The site on the extensin-like protein C-terminus from Aquamicrobium aerolatum mixes small hydrophobic patches with acidic and basic side chains. A binder must cover this nonpolar surface while accommodating the charges beside it.

Target sequence: MPANGLPAEELACRQRLEAAGVKFTPQPPLSDPSGCSAPWPITVTTLPGNVSLRPEATMTCAMAEATANFLSEHAQPIAQKLASSRITAIDQVSAYVCRPRTSDAAKLSEHALGSALDWGAVELANGSLVAVLGYKRDSAHAKLMQALRNAACGPFKTVLGPGSDADHTDHFHFDLAQRRNGGTWCR

The starting design is a helical minibinder of 66 residues: MTERERYYYYLLAAMVIRNPGNPDQQRKVAARMGATPEEQAERIAEFQRRIAEEGPEAFRKSLLAR

The two are predicted to dock like this:
């Protein structure tokens, strides 16, 4: 075992997060007899560019890294292009939660593995507050949110939001569910 | 209601629906609305009550109708 008791891959991931400016706190393992499991969870408060994750969210290092990379490589350029402003905060509405999928109670959600994050809204440096629930069609905010959602497919393996089903009318759901073909499910 | 108040009203609803077993996360969202601890608890209890009575989908739709 490495000096910190972490697998080498976990330590390397955490070092990449630190280099990217992600602020996080290691957490004790999470588990439940129902199958929920995150052996090496972290709680993330800050993403690259001093972007606040509020409230802080518990997830795997891989999920945190995917989120950080998506923010830097896709979300910030999109926000600058479509809103002439950068994202300063992400308001999340779910991360690690030990519960089954709402669509199939016999299956665990990626939230139960710490491998999902639900985005409820973003705040922009220009003061704009853009919520997934209630944004108006044909507005600059709707175009921004649609572009963020479209760009999330690939960086995340599952992307859901308004129009996907009744449970996703108020947030975007991003997760890293592994599929045999490496494919995505973006609805 | 102001656009900022509307934003946090929506955010709290989503947080309560998605995290029934995590009162700490729910309170952190309520606190951003400028609420005292007592007001935070009252607002969360109201949302929980409405979700239980109406179901989460109907409750979400009622927020959009306002």
């Amino acid at each position: 075992m490495p000096a910190n008791g972490l697998p080498a891959e976990e330590l390397a991931c955490r070092q990449r997060l630190e280099a990217a400016g992600v602020k996080f706190t290691p957490q004790p393992p999470l588990s439940d007899p129902s199958g929920c499991s995150a052996p090496w969870p972290i709680t993330v408060t800050t993403l690259p560019g001093n972007v606040s994750l509020r409230p802080e969210a518990t997830m795997t290092c891989a999920m945190a890294e995917a989120t950080a990379n998506f923010l830097s490589e896709h979300a910030q350029p999109i926000a600058q292009k479509l809103a002439s402003s950068r994202i300063t905060a992400i308001d999340q509405v779910s991360a690690y939660v030990c519960r089954p999928r709402t669509s199939d109670a016999a299956k665990l959600s990626e939230h139960a593995l710490g491998s999902a994050l639900d985005w409820g809204a973003v705040e922009l440096a220009n003061g704009s507050l853009v919520a997934v629930l209630g944004y108006k069609r044909d507005s600059a905010h709707a175009k921004l949110m649609q572009a963020l959602r479209n760009a999330a497919c690939g960086p995340f393996k599952t992307v859901l939001g308004p129009g996907s089903d009744a449970d996703h009318t108020d947030h975007f759901h991003f997760d890293l569910a592994q599929r045999r073909n490496g494919g995505t499910w973006c609805r | 209601m102001t656009e900022r108040e509307r934003y946090y009203y929506y955010l709290l609803a989503a947080m309560v629906i998605r995290n029934p077993g995590n009162p700490d996360q729910q309170r952190k969202v309520a606190a951003r609305m400028g609420a005292t601890p007592e007001e935070q608890a009252e607002r969360i209890a109201e949302f929980q009550r409405r979700i239980a009575e109406e179901g989460p989908e109907a409750f979400r739709k009622s927020l959009l109708a306002r």

All structures and binding outcomes here are computed, and none has been checked by experiment. Each trial mutates the binder and is compared with the baseline, the best design up to that point.

Trial 1 tests L11K in the first helix, where Leu11 lies against target Asp91 and Val93. Predicted binding is much weaker. The lysine forms a salt bridge with Asp91 and a hydrogen bond to the backbone of target Arg54, but leaves Val93. These polar contacts probably cannot repay the cost of partly burying a charge.

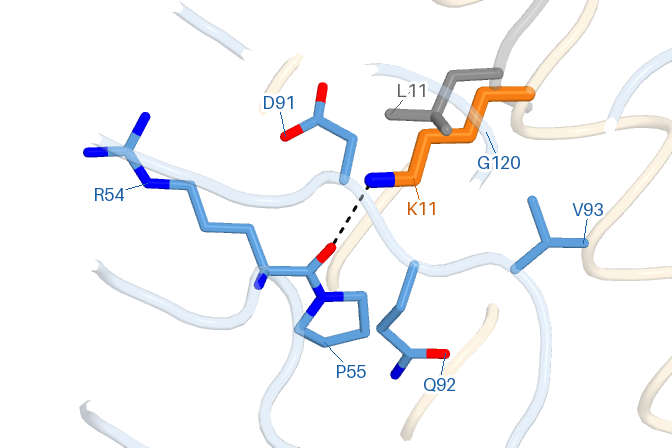
L11K near target Asp91 and Val93, with the old side chain gray, the new one orange and target residues blue. These views use one predicted model apiece and draw its polar contacts as dashes; only those that persist from model to model count as bonds in the text.

Trial 2 combines R32M/L64V. Arg32 in the second helix rests against target Arg54 despite their like charges, and Leu64 in the fourth touches target Leu133. The pair is predicted to impair binding. Met32 keeps the Arg54 contact without the repulsion, while the shorter Val64 hardly reaches Leu133. Lost hydrophobic contact may be responsible, though the mutations are not separated.

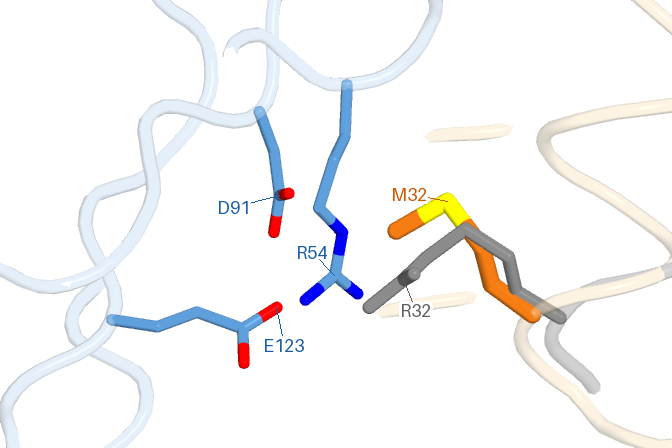
R32M with target Arg54, Asp91 and Glu123.

Trial 3, A14H, enlarges a first-helix residue that sits against target Val93 and Asp170. The result is a large predicted loss. His14 hydrogen-bonds to Asp170, but binder Tyr7 loses target Asp91 and binder Arg18 loses target His171. The ring may be too bulky for this space.

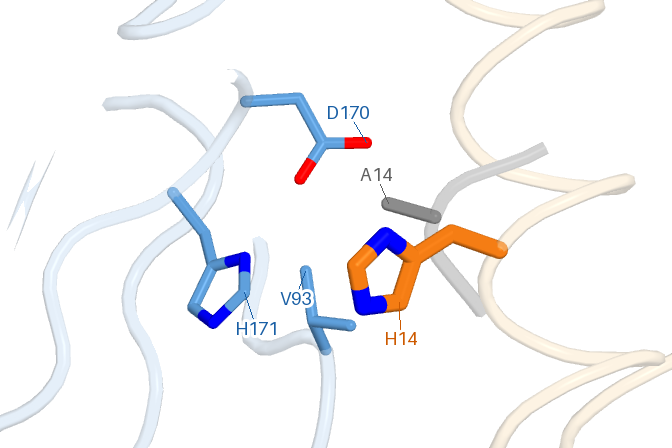
A14H with target Val93, Asp170 and His171.

In trial 4, M15Q replaces a first-helix methionine that covers target Pro55 and Val93. This is expected to hurt considerably. Gln15 hydrogen-bonds to the backbone of target Gln92 and Val93 but gives up the nonpolar contacts, which appear to be worth more.

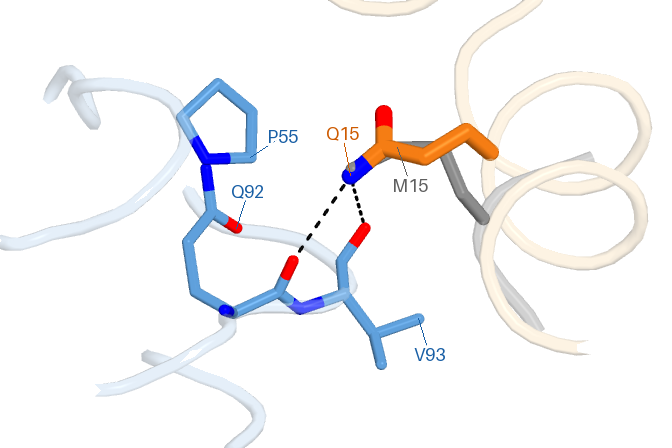
M15Q with target Pro55, Gln92 and Val93.

Trial 5 makes Y10I, at a first-helix tyrosine touching target Leu133. The mutation is predicted to improve binding, and Y10I enters the baseline. Ile10 touches the same leucine. A compact aliphatic group may fit it better, but the contacts alone do not explain the gain.

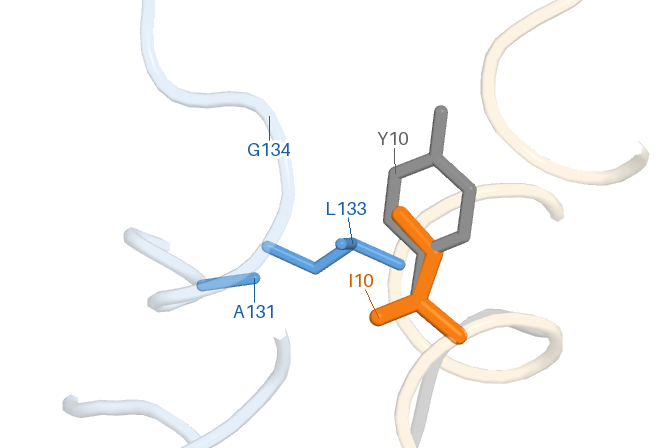
Y10I with target Ala131, Leu133 and Gly134.

Trial 6 tests K28L in the second helix, where Lys28 lies along target Pro55 and forms a salt bridge with target Glu56. Predicted binding is far weaker. Leu28 retains Pro55 but cannot pair with the glutamate, so the missing charge is the likely cause.

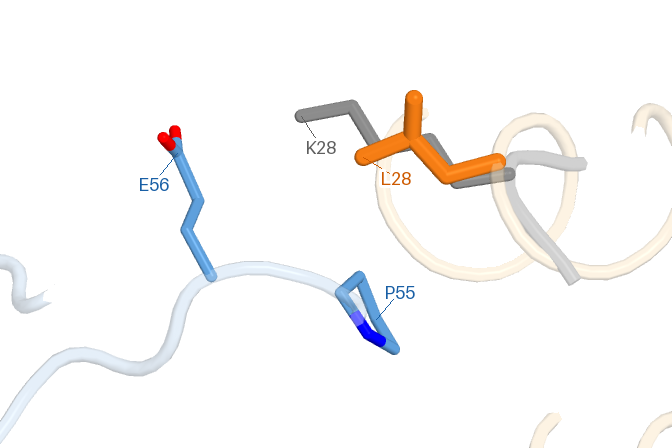
K28L with target Pro55 and Glu56.

Trial 7, Q25N, shortens a residue on the same helix. Gln25 touches target Pro55 and hydrogen-bonds to target Gln92 and the Glu56 backbone. A large predicted loss follows. Asn25 still touches Pro55 but makes neither bond, suggesting that the amide needs the full reach of glutamine.

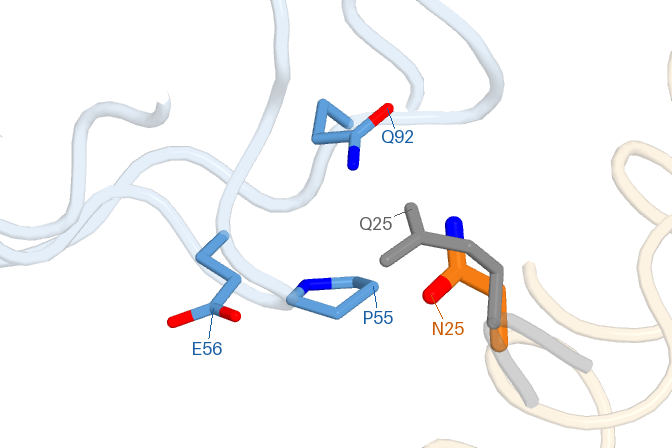
Q25N with target Pro55, Glu56 and Gln92.

In trial 8, Y7A removes a first-helix ring that spans target Asp91, Ala121, Leu129, Val130 and Ala131 and hydrogen-bonds to Asp91. Predicted binding is essentially unchanged, and the baseline keeps tyrosine. Ala7 reaches only Leu129. New contacts may compensate, including a salt bridge from binder Arg4 to target Glu123, or the tyrosine may carry a cost that offsets its coverage.

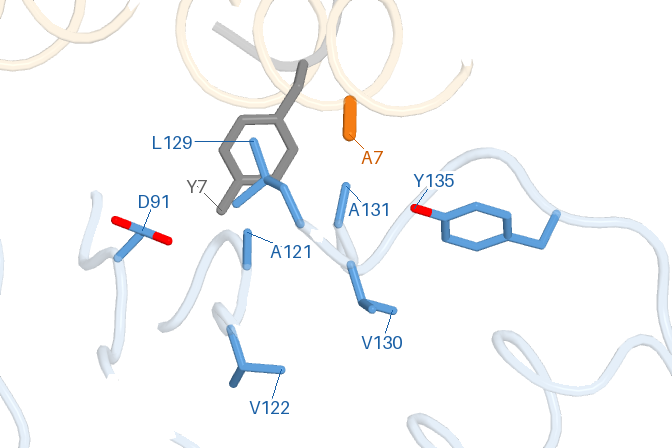
Y7A with target Asp91, Ala121, Leu129, Val130 and Ala131.

Trial 9 repeats L11K on the baseline containing Ile10, where Leu11 contacts target Asp91, Gly120 and Ala121. It is again expected to hurt badly. Lys11 pairs with Asp91 and bonds to the backbone of target Arg54 and Gln92, but leaves Gly120 and Ala121, while binder Ala14 loses target Val93 and Asp170. The charged side chain seems to disturb the local fit.

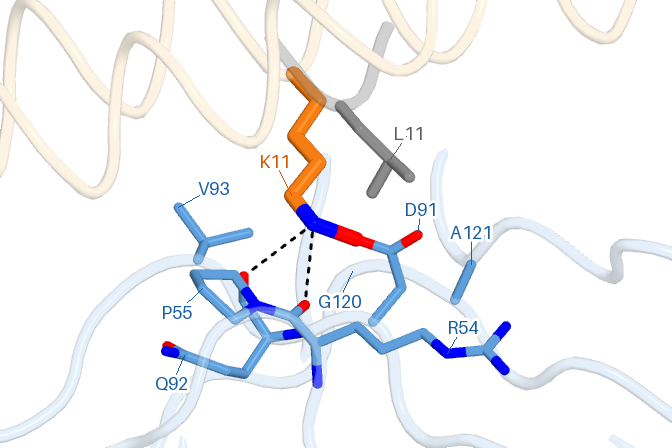
L11K with target Arg54, Asp91, Gln92, Gly120 and Ala121.

Trial 10 makes R32Q, neutralizing the arginine that lies against target Arg54. No appreciable change in binding is predicted, so Arg32 stays. Gln32 only grazes target Arg54 and Asp91, and relief of repulsion may balance the lost contact. This tolerance hints that L64V contributed to the loss in trial 2, although methionine at 32 was never tested alone.

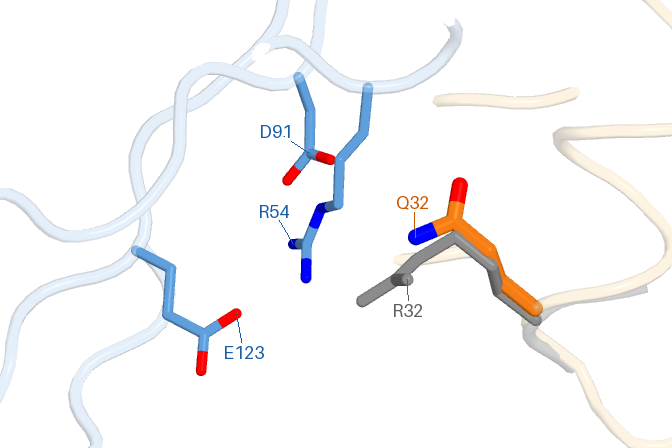
R32Q with target Arg54, Asp91 and Glu123.

Trial 11, M15W, places a large ring where methionine covers target Pro55 and Val93. Predicted binding stays about level, and Met15 is retained. Trp15 preserves both contacts, also touches target Gln92 and hydrogen-bonds to its backbone. Together with M15Q, this suggests that nonpolar coverage matters more here than exact shape.

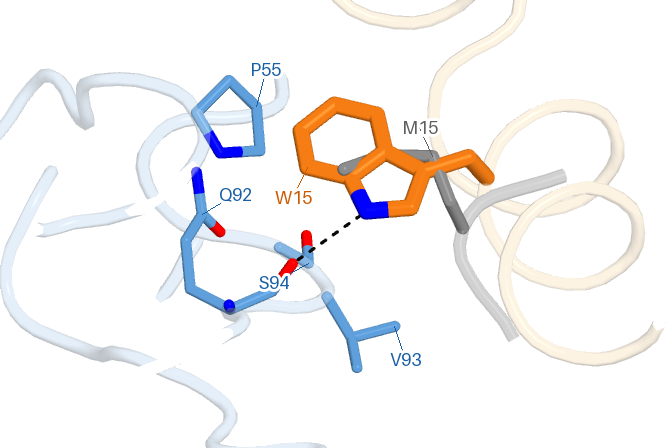
M15W with target Pro55, Gln92, Val93 and Ser94.

Trial 12 introduces L11R at the leucine facing target Asp91, Gly120 and Ala121. It is predicted to impair binding severely. Arg11 forms a salt bridge with Asp91, bonds to the target Gln92 backbone and touches target Val93, but the binder shifts and its Ala14 loses Val93 and Asp170. Like lysine, arginine appears too long and polar for this position.

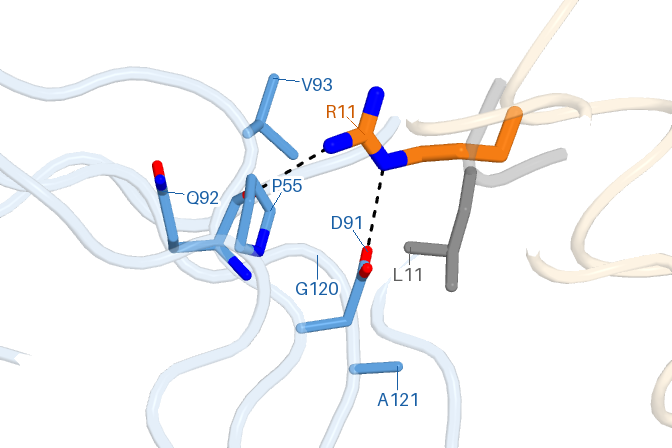
L11R with target Asp91, Gln92, Val93, Gly120 and Ala121.

In trial 13, Y7F removes the hydroxyl from the tyrosine that bonds to target Asp91 and covers the patch around target Leu129. Predicted binding is stronger, and Y7F joins the baseline. Phe7 lies on target Ala121, Leu129 and Ala131, while Asp91 now pairs with binder Arg32. The hydroxyl may have cost more to bury than its bond returned, which would also help explain why losing the whole tyrosine was neutral.

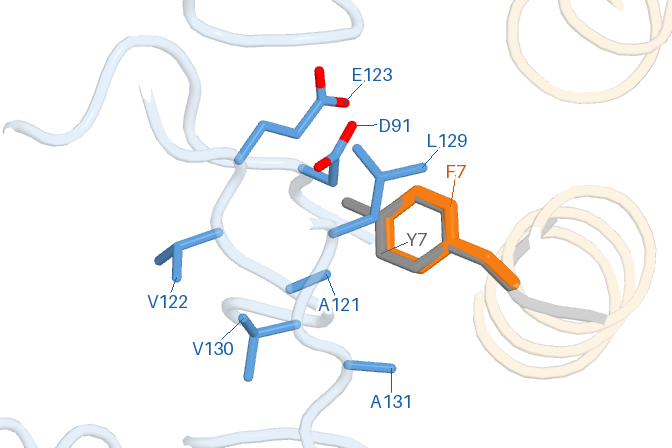
Y7F with target Asp91, Ala121, Leu129 and Ala131.

Trial 14 combines R18N/R66E. Arg18 in the first helix contacts target Val93, Ser94 and His171 and forms a salt bridge with target Asp118, but sits near the like charge of target Arg99. Arg66, at the binder's C-terminus, has no lasting target contact. The pair gives a predicted gain, and both are carried forward. Asn18 keeps Val93 and hydrogen-bonds to target Asp170 and His171, while Glu66 stays clear of the target. Relief of repulsion with Arg99 is plausible, but the binder also becomes more negative overall, and neither mutation can be credited alone.

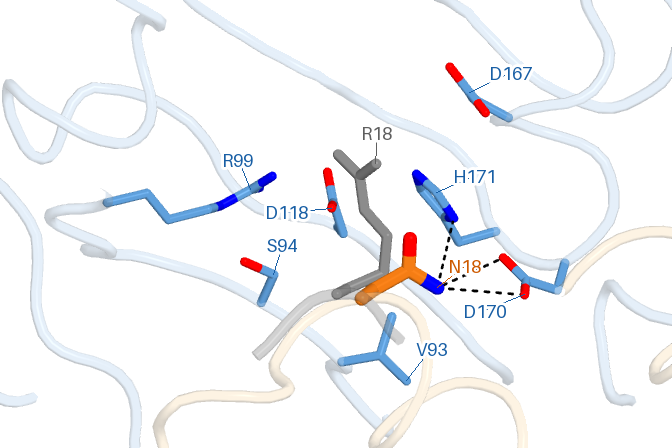
R18N with target Val93, Arg99, Asp118, Asp170 and His171.

Trial 15 tests F7M/E57Q. Phe7 now spans target Asp91, Ala121, Glu123, Leu129, Val130 and Ala131, whereas Glu57 in the fourth helix just brushes target Ala166. The combination is expected to hurt, and the baseline stands. Gln57 settles against Ala166 and hydrogen-bonds to target Asp167. Met7 keeps Leu129 and Ala131 and reaches target Gly134, but abandons the rest of the patch. Reduced coverage may contribute, though the individual effects are unresolved.

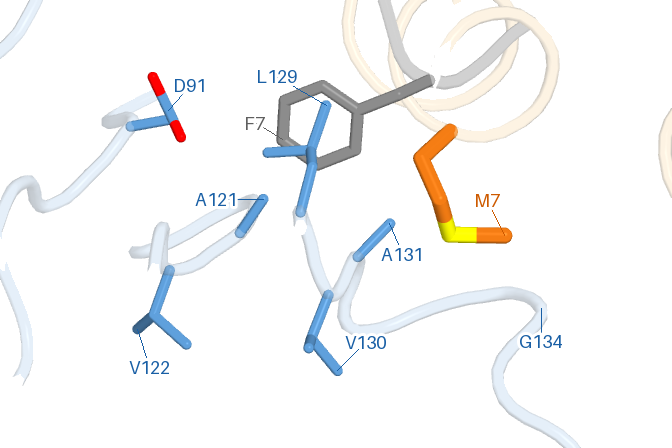
F7M with target Asp91, Ala121, Leu129, Val130, Ala131 and Gly134.

The best design overall comes from trial 14 and carries Y7F/Y10I/R18N/R66E. Its interface is modelled with confidence, and its predicted binding is much stronger than that of the starting design.

Final sequence: MTERERFYYILLAAMVINNPGNPDQQRKVAARMGATPEEQAERIAEFQRRIAEEGPEAFRKSLLAE

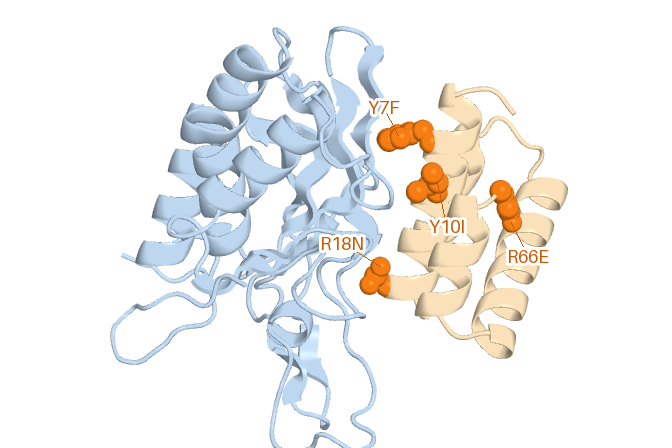
The final complex, with the target pale blue, the binder pale orange and side chains that differ from the start as orange spheres.

For this target, the predictions favor a largely nonpolar face on the binder's first helix. Phe7 covers target Ala121, Leu129 and Ala131, Ile10 meets target Leu133, and Leu11 lies against target Asp91 and Gly120. Position 14 does better with alanine than histidine, and position 15 suits methionine or tryptophan over target Pro55 and Val93.

The favored polar contacts flank this face. Binder Gln25 reaches target Gln92 and the Glu56 backbone, and binder Lys28 pairs with Glu56. Asn18 beside target Asp170 and His171 is supported only in combination with Glu66. Binder Arg60 keeps a salt bridge to Asp170 and Leu64 adds cover on target Leu133, though neither was varied alone, while position 32 tolerates glutamine.

The predictions argue against a positive charge at 11, a bulky ring at 14, a polar amide at 15, a shorter side chain at 25 and loss of the charge at 28. At positions 11, 14 and 15, new hydrogen bonds or salt bridges do not appear to make up for a disturbed nonpolar fit.